Designing a nanobody against a Mucilaginibacter response regulator

The target was a response regulator from Mucilaginibacter, possibly a single domain of it: MKRILVIDDDEDLLEIFSLIFKDAGYNIVTSNHSETAQQIVEIGPDLVILDIRIAGSPQNGGEICSAIKQKFRDAPIPVLLISGETNISDIAFGCGADGFIKKPFDIDSLLTEIKHYFK

The starting nanobody, numbered sequentially along its chain, was: DVQLQESGGGLVQAGGSLRLSCAASGSILSFYMVGWWRQAPGKEREFVARIFLNTRTELADSVKGRFTISIDSAENTLALQMNRLKPEDTAVYYCFAYNDRRYWGQGTQVTVSS

Modelled complex:
Amino acid sequence: MKRILVIDDDEDLLEIFSLIFKDAGYNIVTSNHSETAQQIVEIGPDLVILDIRIAGSPQNGGEICSAIKQKFRDAPIPVLLISGETNISDIAFGCGADGFIKKPFDIDSLLTEIKHYFK
Amino acid sequence: DVQLQESGGGLVQAGGSLRLSCAASGSILSFYMVGWWRQAPGKEREFVARIFLNTRTELADSVKGRFTISIDSAENTLALQMNRLKPEDTAVYYCFAYNDRRYWGQGTQVTVSS
């Protein structure tokens, strides 16, 4: 069973992710606070979905993504950024994210896309 | 921008029924969550009922068994059926929709007389 970690301060969105990923057969872990790279190691996710606006700052998500990529350089964990901001592609490139998801997203497209990041 | 417009409010005797409707300018099925909140005078806005992903419904404990929330996809509306109304249900009722942005209607007054 693959584990997905979702980090977003929007409780409604976290509940939506919990519903759709649990139904799809994933182990879902949600957090409404920023997590350090060490905390993410302890969670042990196979994929991280990370909002760039955590605690009111889009740069927090980019910093977390960069820290994850540095921490897991030898055994990389895929990181997808998620945001409603128009510059999400630039932020994803700058922090080394494996991809990005624009809000609002289509649920079925999301479920199909995330499969490409496992293995 | 999405606009939400409520209708169906009014004055009703205790024990009576009302049906609220909310029309959306965009497809209501495109939202991840839609629902109803209410605000009585001098009180904070409170949750009444919501539908997640057009399947999962949640109702506030105070309205369970009396209120029903539904989506009419053919009419592109969100409905709140309110039965066995009590004076405590008196409030302005607001339609709410969420798709990573939050949209509120203007509100419709519901007054329940004893």

All structures and binding changes described here came from computer prediction, not from laboratory measurement.

1. The first mutant combined R50L and N99Y, and it underperformed the starting design in silico. The binder's Arg50, in CDR2, had formed a salt bridge with the target's Asp12, while Asn99, in CDR3, had only grazed the target's Pro104. The model could not place the mutant with confidence. Leucine cannot pair with an acid, and tyrosine needs more room than asparagine, so either replacement could have been responsible.

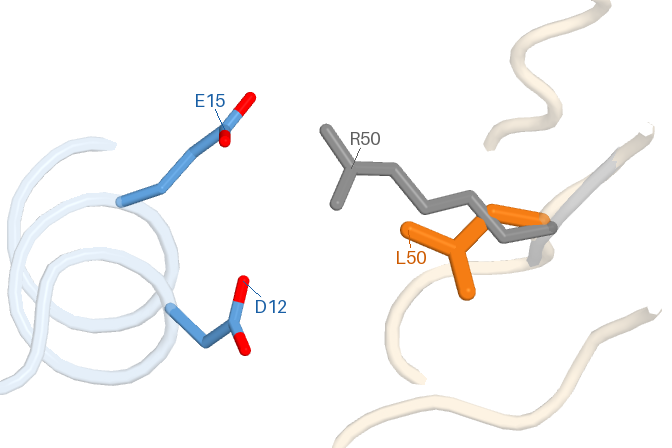
R50L near the target's Asp12 and Glu15, with the mutant overlaid on the earlier pose, the old side chain gray, the new one orange and target residues blue. Each close-up shows one of several predicted models, with close polar atoms joined by dashes; some don't hold up in repeat predictions, and the text doesn't count them.

2. With R102K, predicted affinity fell. Arg102, in the binder's CDR3, had made salt bridges to the target's Asp10 and Asp12, and the lysine mutant had no reliable pose. Lysine kept the positive charge, so charge alone was apparently not enough. Arginine's broad, flat guanidinium group may have been better at spanning neighboring carboxylates.

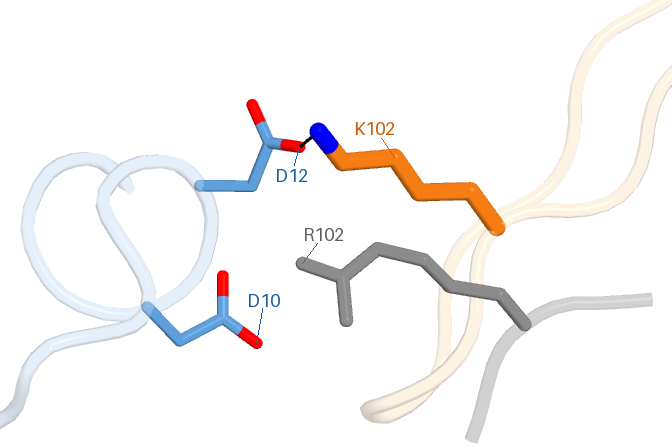
R102K beside the target's Asp10 and Asp12.

3. L53V together with R102W was disfavored by the calculation. The binder's Leu53, in CDR2, had only brushed the target's Ile20 and Ile107, and valine shortened its reach. Tryptophan put a large neutral ring where Arg102 had paired with the target's aspartates. The pose became uncertain, and although the lost salt bridges were the likelier cause, the two replacements were not separated.

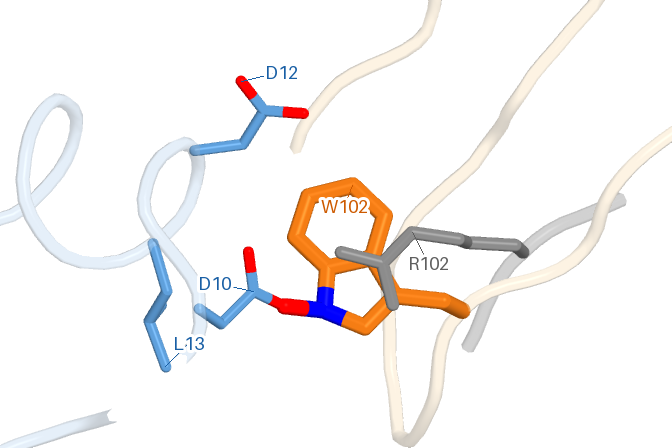
R102W with the target's Asp10, Asp12 and Leu13.

4. D100E made the nanobody less likely to bind, by the model. Asp100, in CDR3, had rested against the target's Lys103 and Pro104. Glutamate offered the same charge on a chain one carbon longer, yet no dependable complex emerged. Perhaps this spot beside a target loop had little room for extra length.

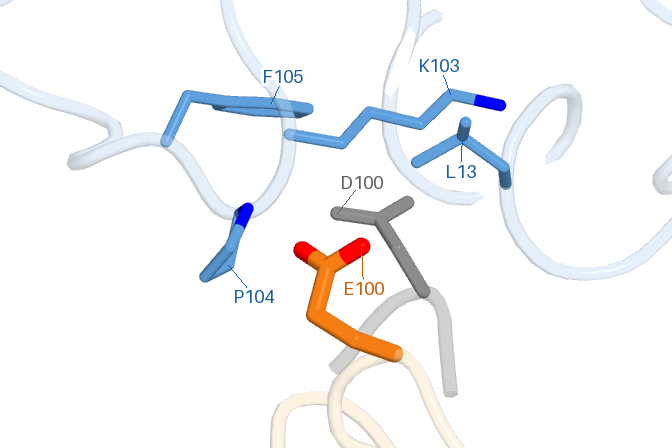
D100E near the target's Lys103, Pro104 and Phe105.

5. Predicted affinity also fell with R56G. The binder's Arg56, in CDR2, had formed a salt bridge with the target's Glu15 and lain against its Leu19. Glycine removed the side chain and gave the backbone more freedom, and the model settled on no clear pose. This mutant could not tell us whether the lost contacts or a looser loop mattered more.

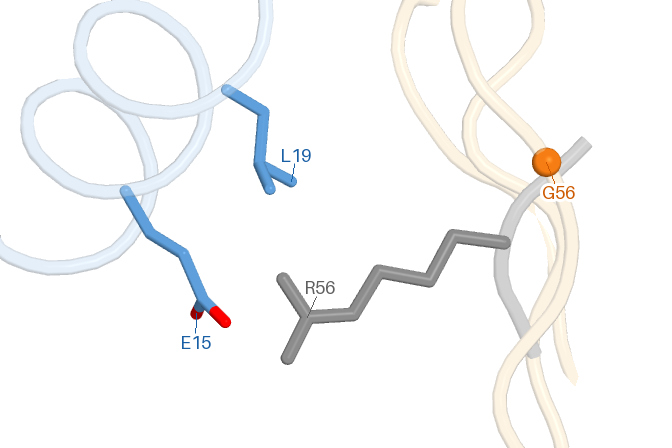
R56G with the target's Glu15 and Leu19.

6. S30R left predicted affinity about the same. Neither serine nor arginine at this CDR1 position kept up any contact with the target. A positive charge seemingly added nothing without an acidic partner in reach, and the starting design remained the best design so far.

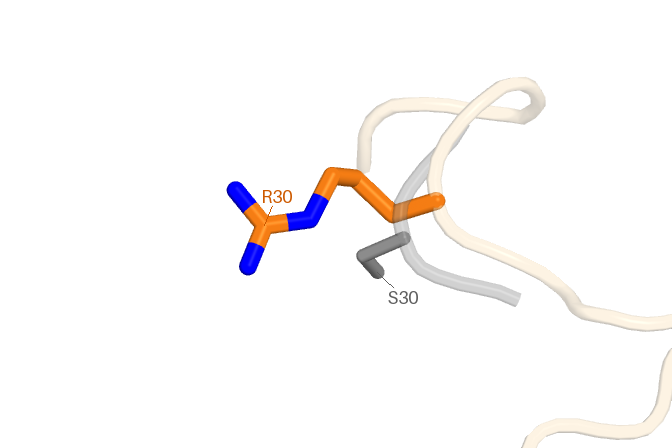
R50's fellow binder residue 30 in the S30R mutant, with no target residue close enough to be drawn.

7. The mutant carrying Y32R and R50L underperformed in silico. Tyr32, in the binder's CDR1, had nestled against the target's Ile16, Phe105 and Ile107 and hydrogen-bonded to the Phe105 backbone. The mutant gave up that ring along with the Arg50 salt bridge to the target's Asp12, and its placement was unreliable. With hydrophobic and charged contacts altered together, neither replacement could be singled out.

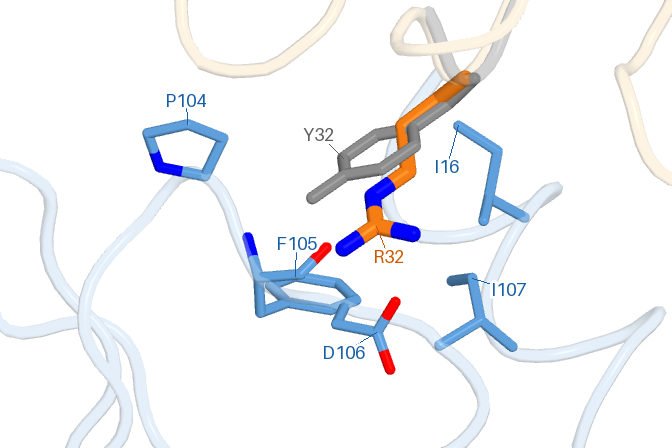
Y32R near the target's Ile16, Phe105 and Ile107, with the mutant overlaid on the earlier pose.

8. The calculation disfavored R102D. This replacement reversed the charge of the binder residue that had bridged the target's Asp10 and Asp12, and no convincing pose remained. Repulsion between acids was a natural inference. Since lysine had also fallen short here, though, simply losing arginine may have been enough.

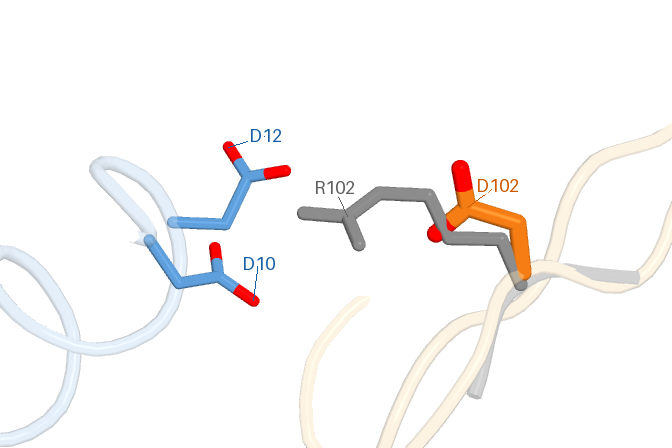
R102D beside the target's Asp10 and Asp12, with the mutant overlaid on the earlier pose.

9. Y32R on its own lowered predicted affinity. The model again failed to place the nanobody firmly, this time with Arg50 intact, so replacing the tyrosine was sufficient to do harm. The target's Ile16, Phe105 and Ile107 formed a greasy patch that presumably suited an aromatic ring better than a charged group, which is costly to shield from water.

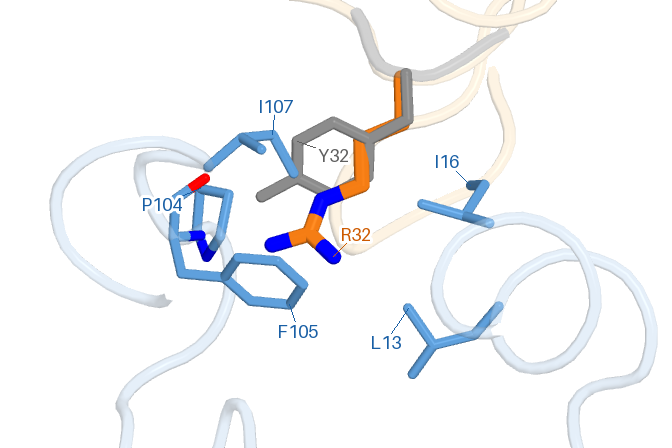
Y32R among the target's Leu13, Ile16, Phe105 and Ile107, with the mutant overlaid on the earlier pose.

10. E58Q paired with Y98W was less likely to bind, by the model. The binder's Glu58, in CDR2, had sat close to the like-charged Glu15 of the target. Tyr98, in CDR3, had hydrogen-bonded to the target's Asp10 and lain against Asp10, Asp12, Leu13 and Ile16. The mutant lacked a trustworthy pose. Glutamine should have eased the repulsion, so suspicion fell on the bulkier tryptophan, which has no hydroxyl, but neither replacement was tested alone.

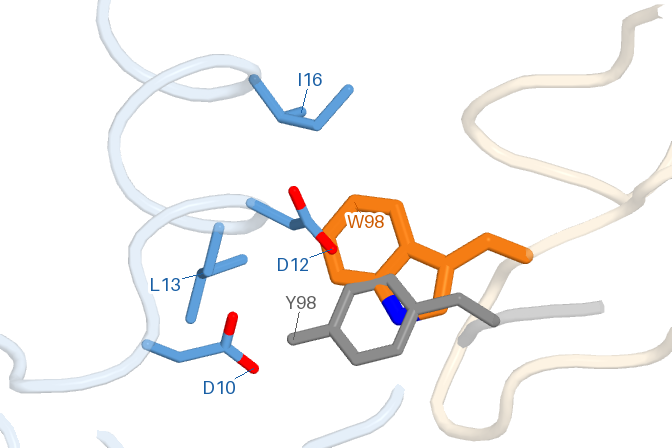
Y98W with the target's Asp10, Asp12, Leu13 and Ile16.

11. With R56F and D100S, predicted affinity rose sharply, and this mutant became the best design so far. The binder's Phe56 made no lasting contact, giving up arginine's hold on the target's Glu15 and Leu19. Ser100 still touched the target's Lys103 but no longer Pro104. Meanwhile, the binder's Tyr98 gained a hydrogen bond to the backbone of the target's Leu13 and lost contact with Ile16. The smaller serine may have let CDR3 settle differently, but the contacts did not readily explain so large a gain, and neither replacement could take sole credit. The Arg56 salt bridge had evidently been dispensable in this setting.

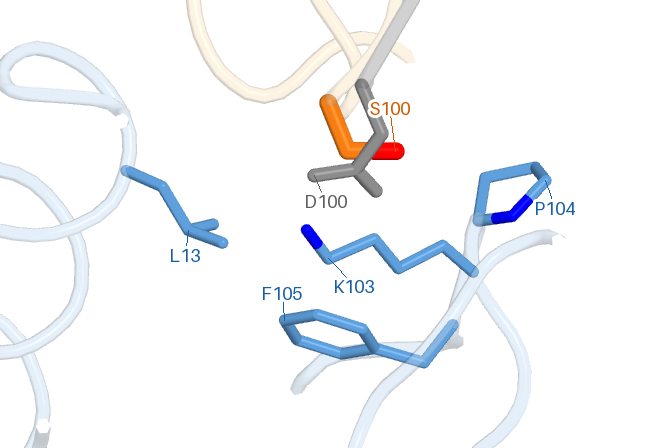
D100S near the target's Lys103, Pro104 and Phe105.

12. R50Y, made on this new background, underperformed by a wide margin in silico. The binder's Arg50 had by then been pairing with the target's Glu15 rather than Asp12, and with tyrosine the pose became doubtful. Like the earlier mutants carrying leucine here, this one suggested that position 50 needed a positive charge facing the acidic side of the target helix.

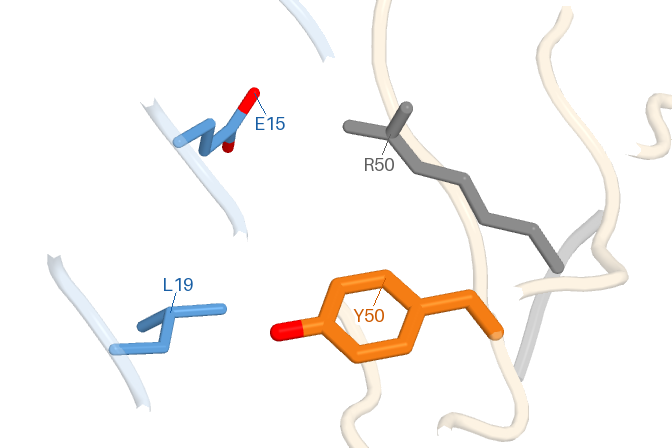
R50Y with the target's Glu15 and Leu19.

13. Y98L was strongly disfavored by the calculation. The binder's Tyr98 had lain against the target's Asp10, Asp12 and Leu13, with hydrogen bonds to Asp10 and the Leu13 backbone. Leucine could supply neither the flat ring nor a side-chain hydrogen bond, and the model found no secure placement. Taken with the tryptophan mutant, this pointed to a need for tyrosine's particular shape and hydroxyl.

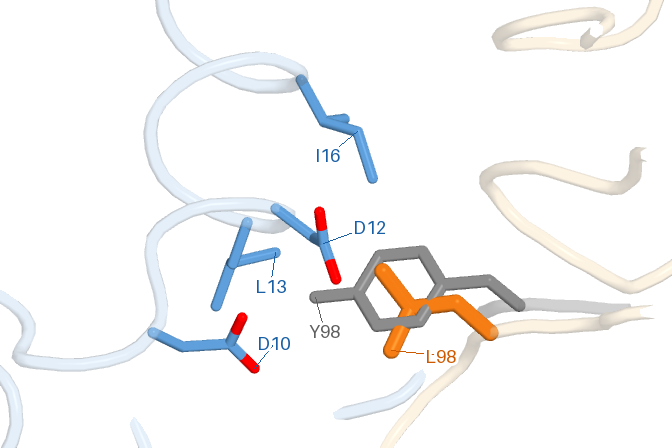
Y98L with the target's Asp10, Asp12, Leu13 and Ile16.

14. Predicted affinity fell steeply with L53K. In the best design so far, the binder's Leu53 had sat against the target's Ile16, Leu19 and Ile20, the hydrophobic face of a helix. Lysine left those residues and touched the target's Ile107 instead. Its charged tip was probably unwelcome on that oily surface, which the branched leucine had covered well.

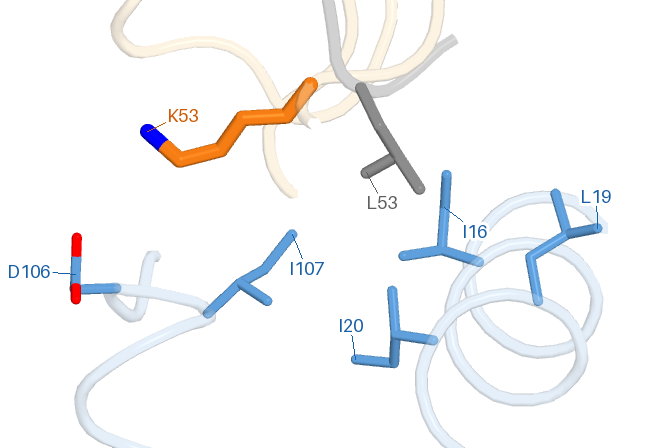
L53K among the target's Ile16, Leu19, Ile20 and Ile107.

15. M33I outperformed the best design so far in silico and was carried forward. Met33, in the binder's CDR1, had scarcely reached the target's Asp12, whereas isoleucine pressed against both Asp12 and Ile16. Elsewhere, the binder's Phe52 lost contact with Ile16, and its Glu58 was no longer close to the target's Glu15. The stiffer, branched side chain likely fitted the helix more snugly than flexible methionine had.

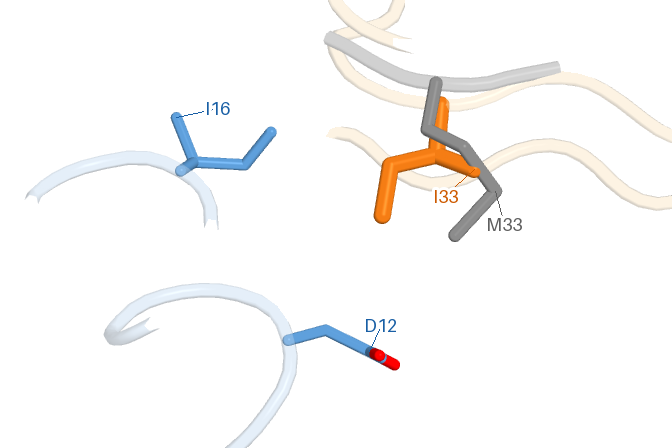
M33I beside the target's Asp12 and Ile16.

16. F52L was favored by the calculation and joined the replacements already kept. In the binder's CDR2, leucine touched the target's Glu15 and Leu19 just as phenylalanine had. The difference appeared nearby, where the binder's Arg50 regained its salt bridge with Glu15, although Glu58 also came close to that acid again. A smaller hydrophobic side chain may have left room for the ion pair while still covering Leu19.

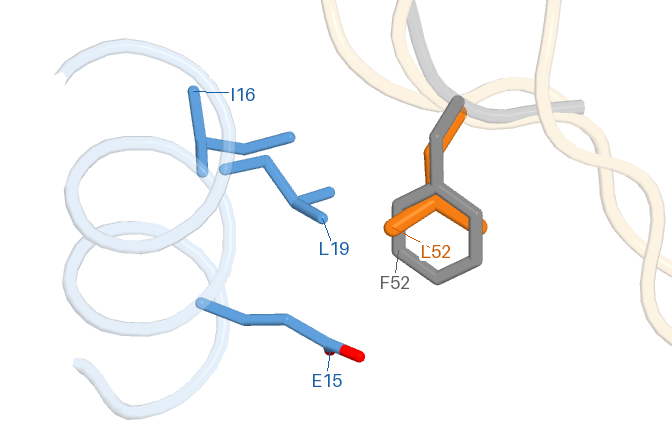
F52L with the target's Glu15, Ile16 and Leu19.

17. N99G made binding far less likely, by the model. The binder's Asn99 had come to rest on the target's Pro104, and glycine kept no stable contact. The losses spread across the binder: Tyr32 left the target's Ile107, Leu53 left Ile20, and Tyr98 lost its hydrogen bond to the Leu13 backbone. A more flexible CDR3 may have unsettled the whole interface.

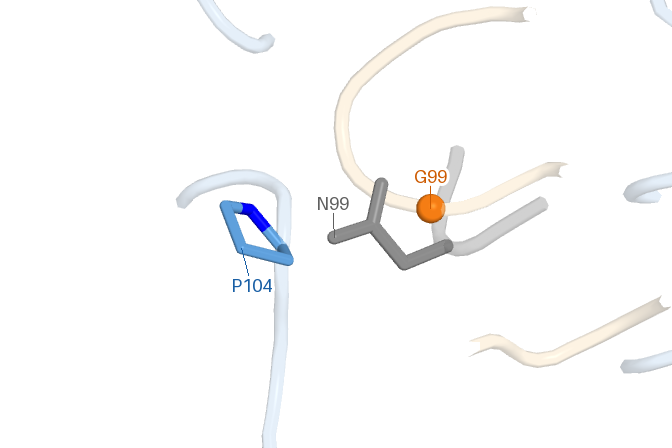
N99G beside the target's Pro104.

18. L29S with T55S left the predicted affinity essentially unchanged. Binder positions 29, in CDR1, and 55, in CDR2, had no persistent contact with the target before or after, which probably explained the indifference. Neither replacement was kept.

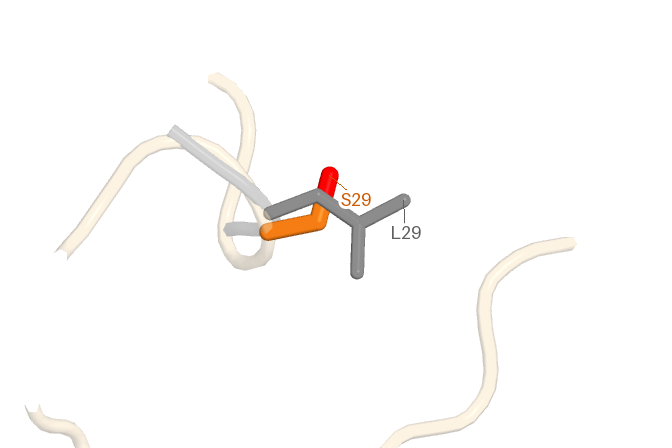
L29S, with no target residue close enough to be drawn.

The best design overall was mutant 16, which carried M33I, F52L, R56F and D100S. It far outperformed the start in silico, and its interface was predicted with confidence: DVQLQESGGGLVQAGGSLRLSCAASGSILSFYIVGWWRQAPGKEREFVARILLNTFTELADSVKGRFTISIDSAENTLALQMNRLKPEDTAVYYCFAYNSRRYWGQGTQVTVSS

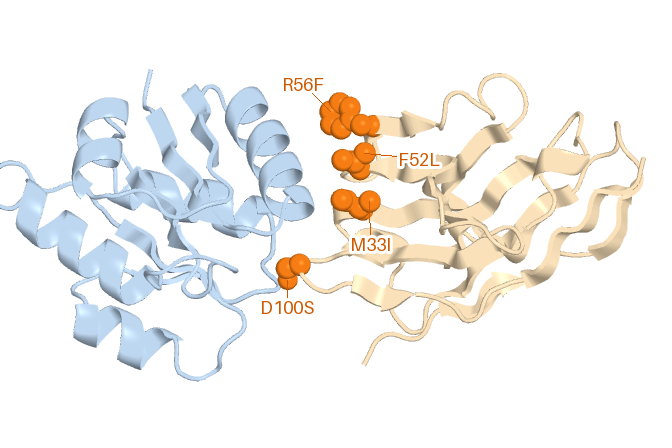
The whole final complex, with the target pale blue, the binder pale orange and the side chains that differ from the start shown as orange spheres.

So what did this target want from a binder? On its acidic patch, the predictions favored arginine at binder position 102, facing the target's Asp10 and Asp12, and at position 50, facing Glu15. They also favored tyrosine where packing and hydrogen bonding went together: the binder's Tyr98 at the target's Asp10, Asp12 and Leu13, and its Tyr32 at Ile16, Phe105 and Ile107.

Along the target helix running through Ile16, Leu19 and Ile20, the predictions favored branched hydrophobic side chains, namely the binder's Ile33, Leu52 and Leu53. Beside the target's Pro104 and Lys103, they favored the compact, polar Asn99 and Ser100, although the serine was only tested together with Phe56. Binder positions 29, 30 and 55 tolerated the replacements tried, and the value of neutralizing Glu58 remained unresolved.

The changes to avoid, by the model, were charges on the hydrophobic surface at binder positions 32 and 53, glycine at 56 or 99, a longer acid at 100, and the loss of Tyr98, Arg50 or Arg102, the last even to lysine.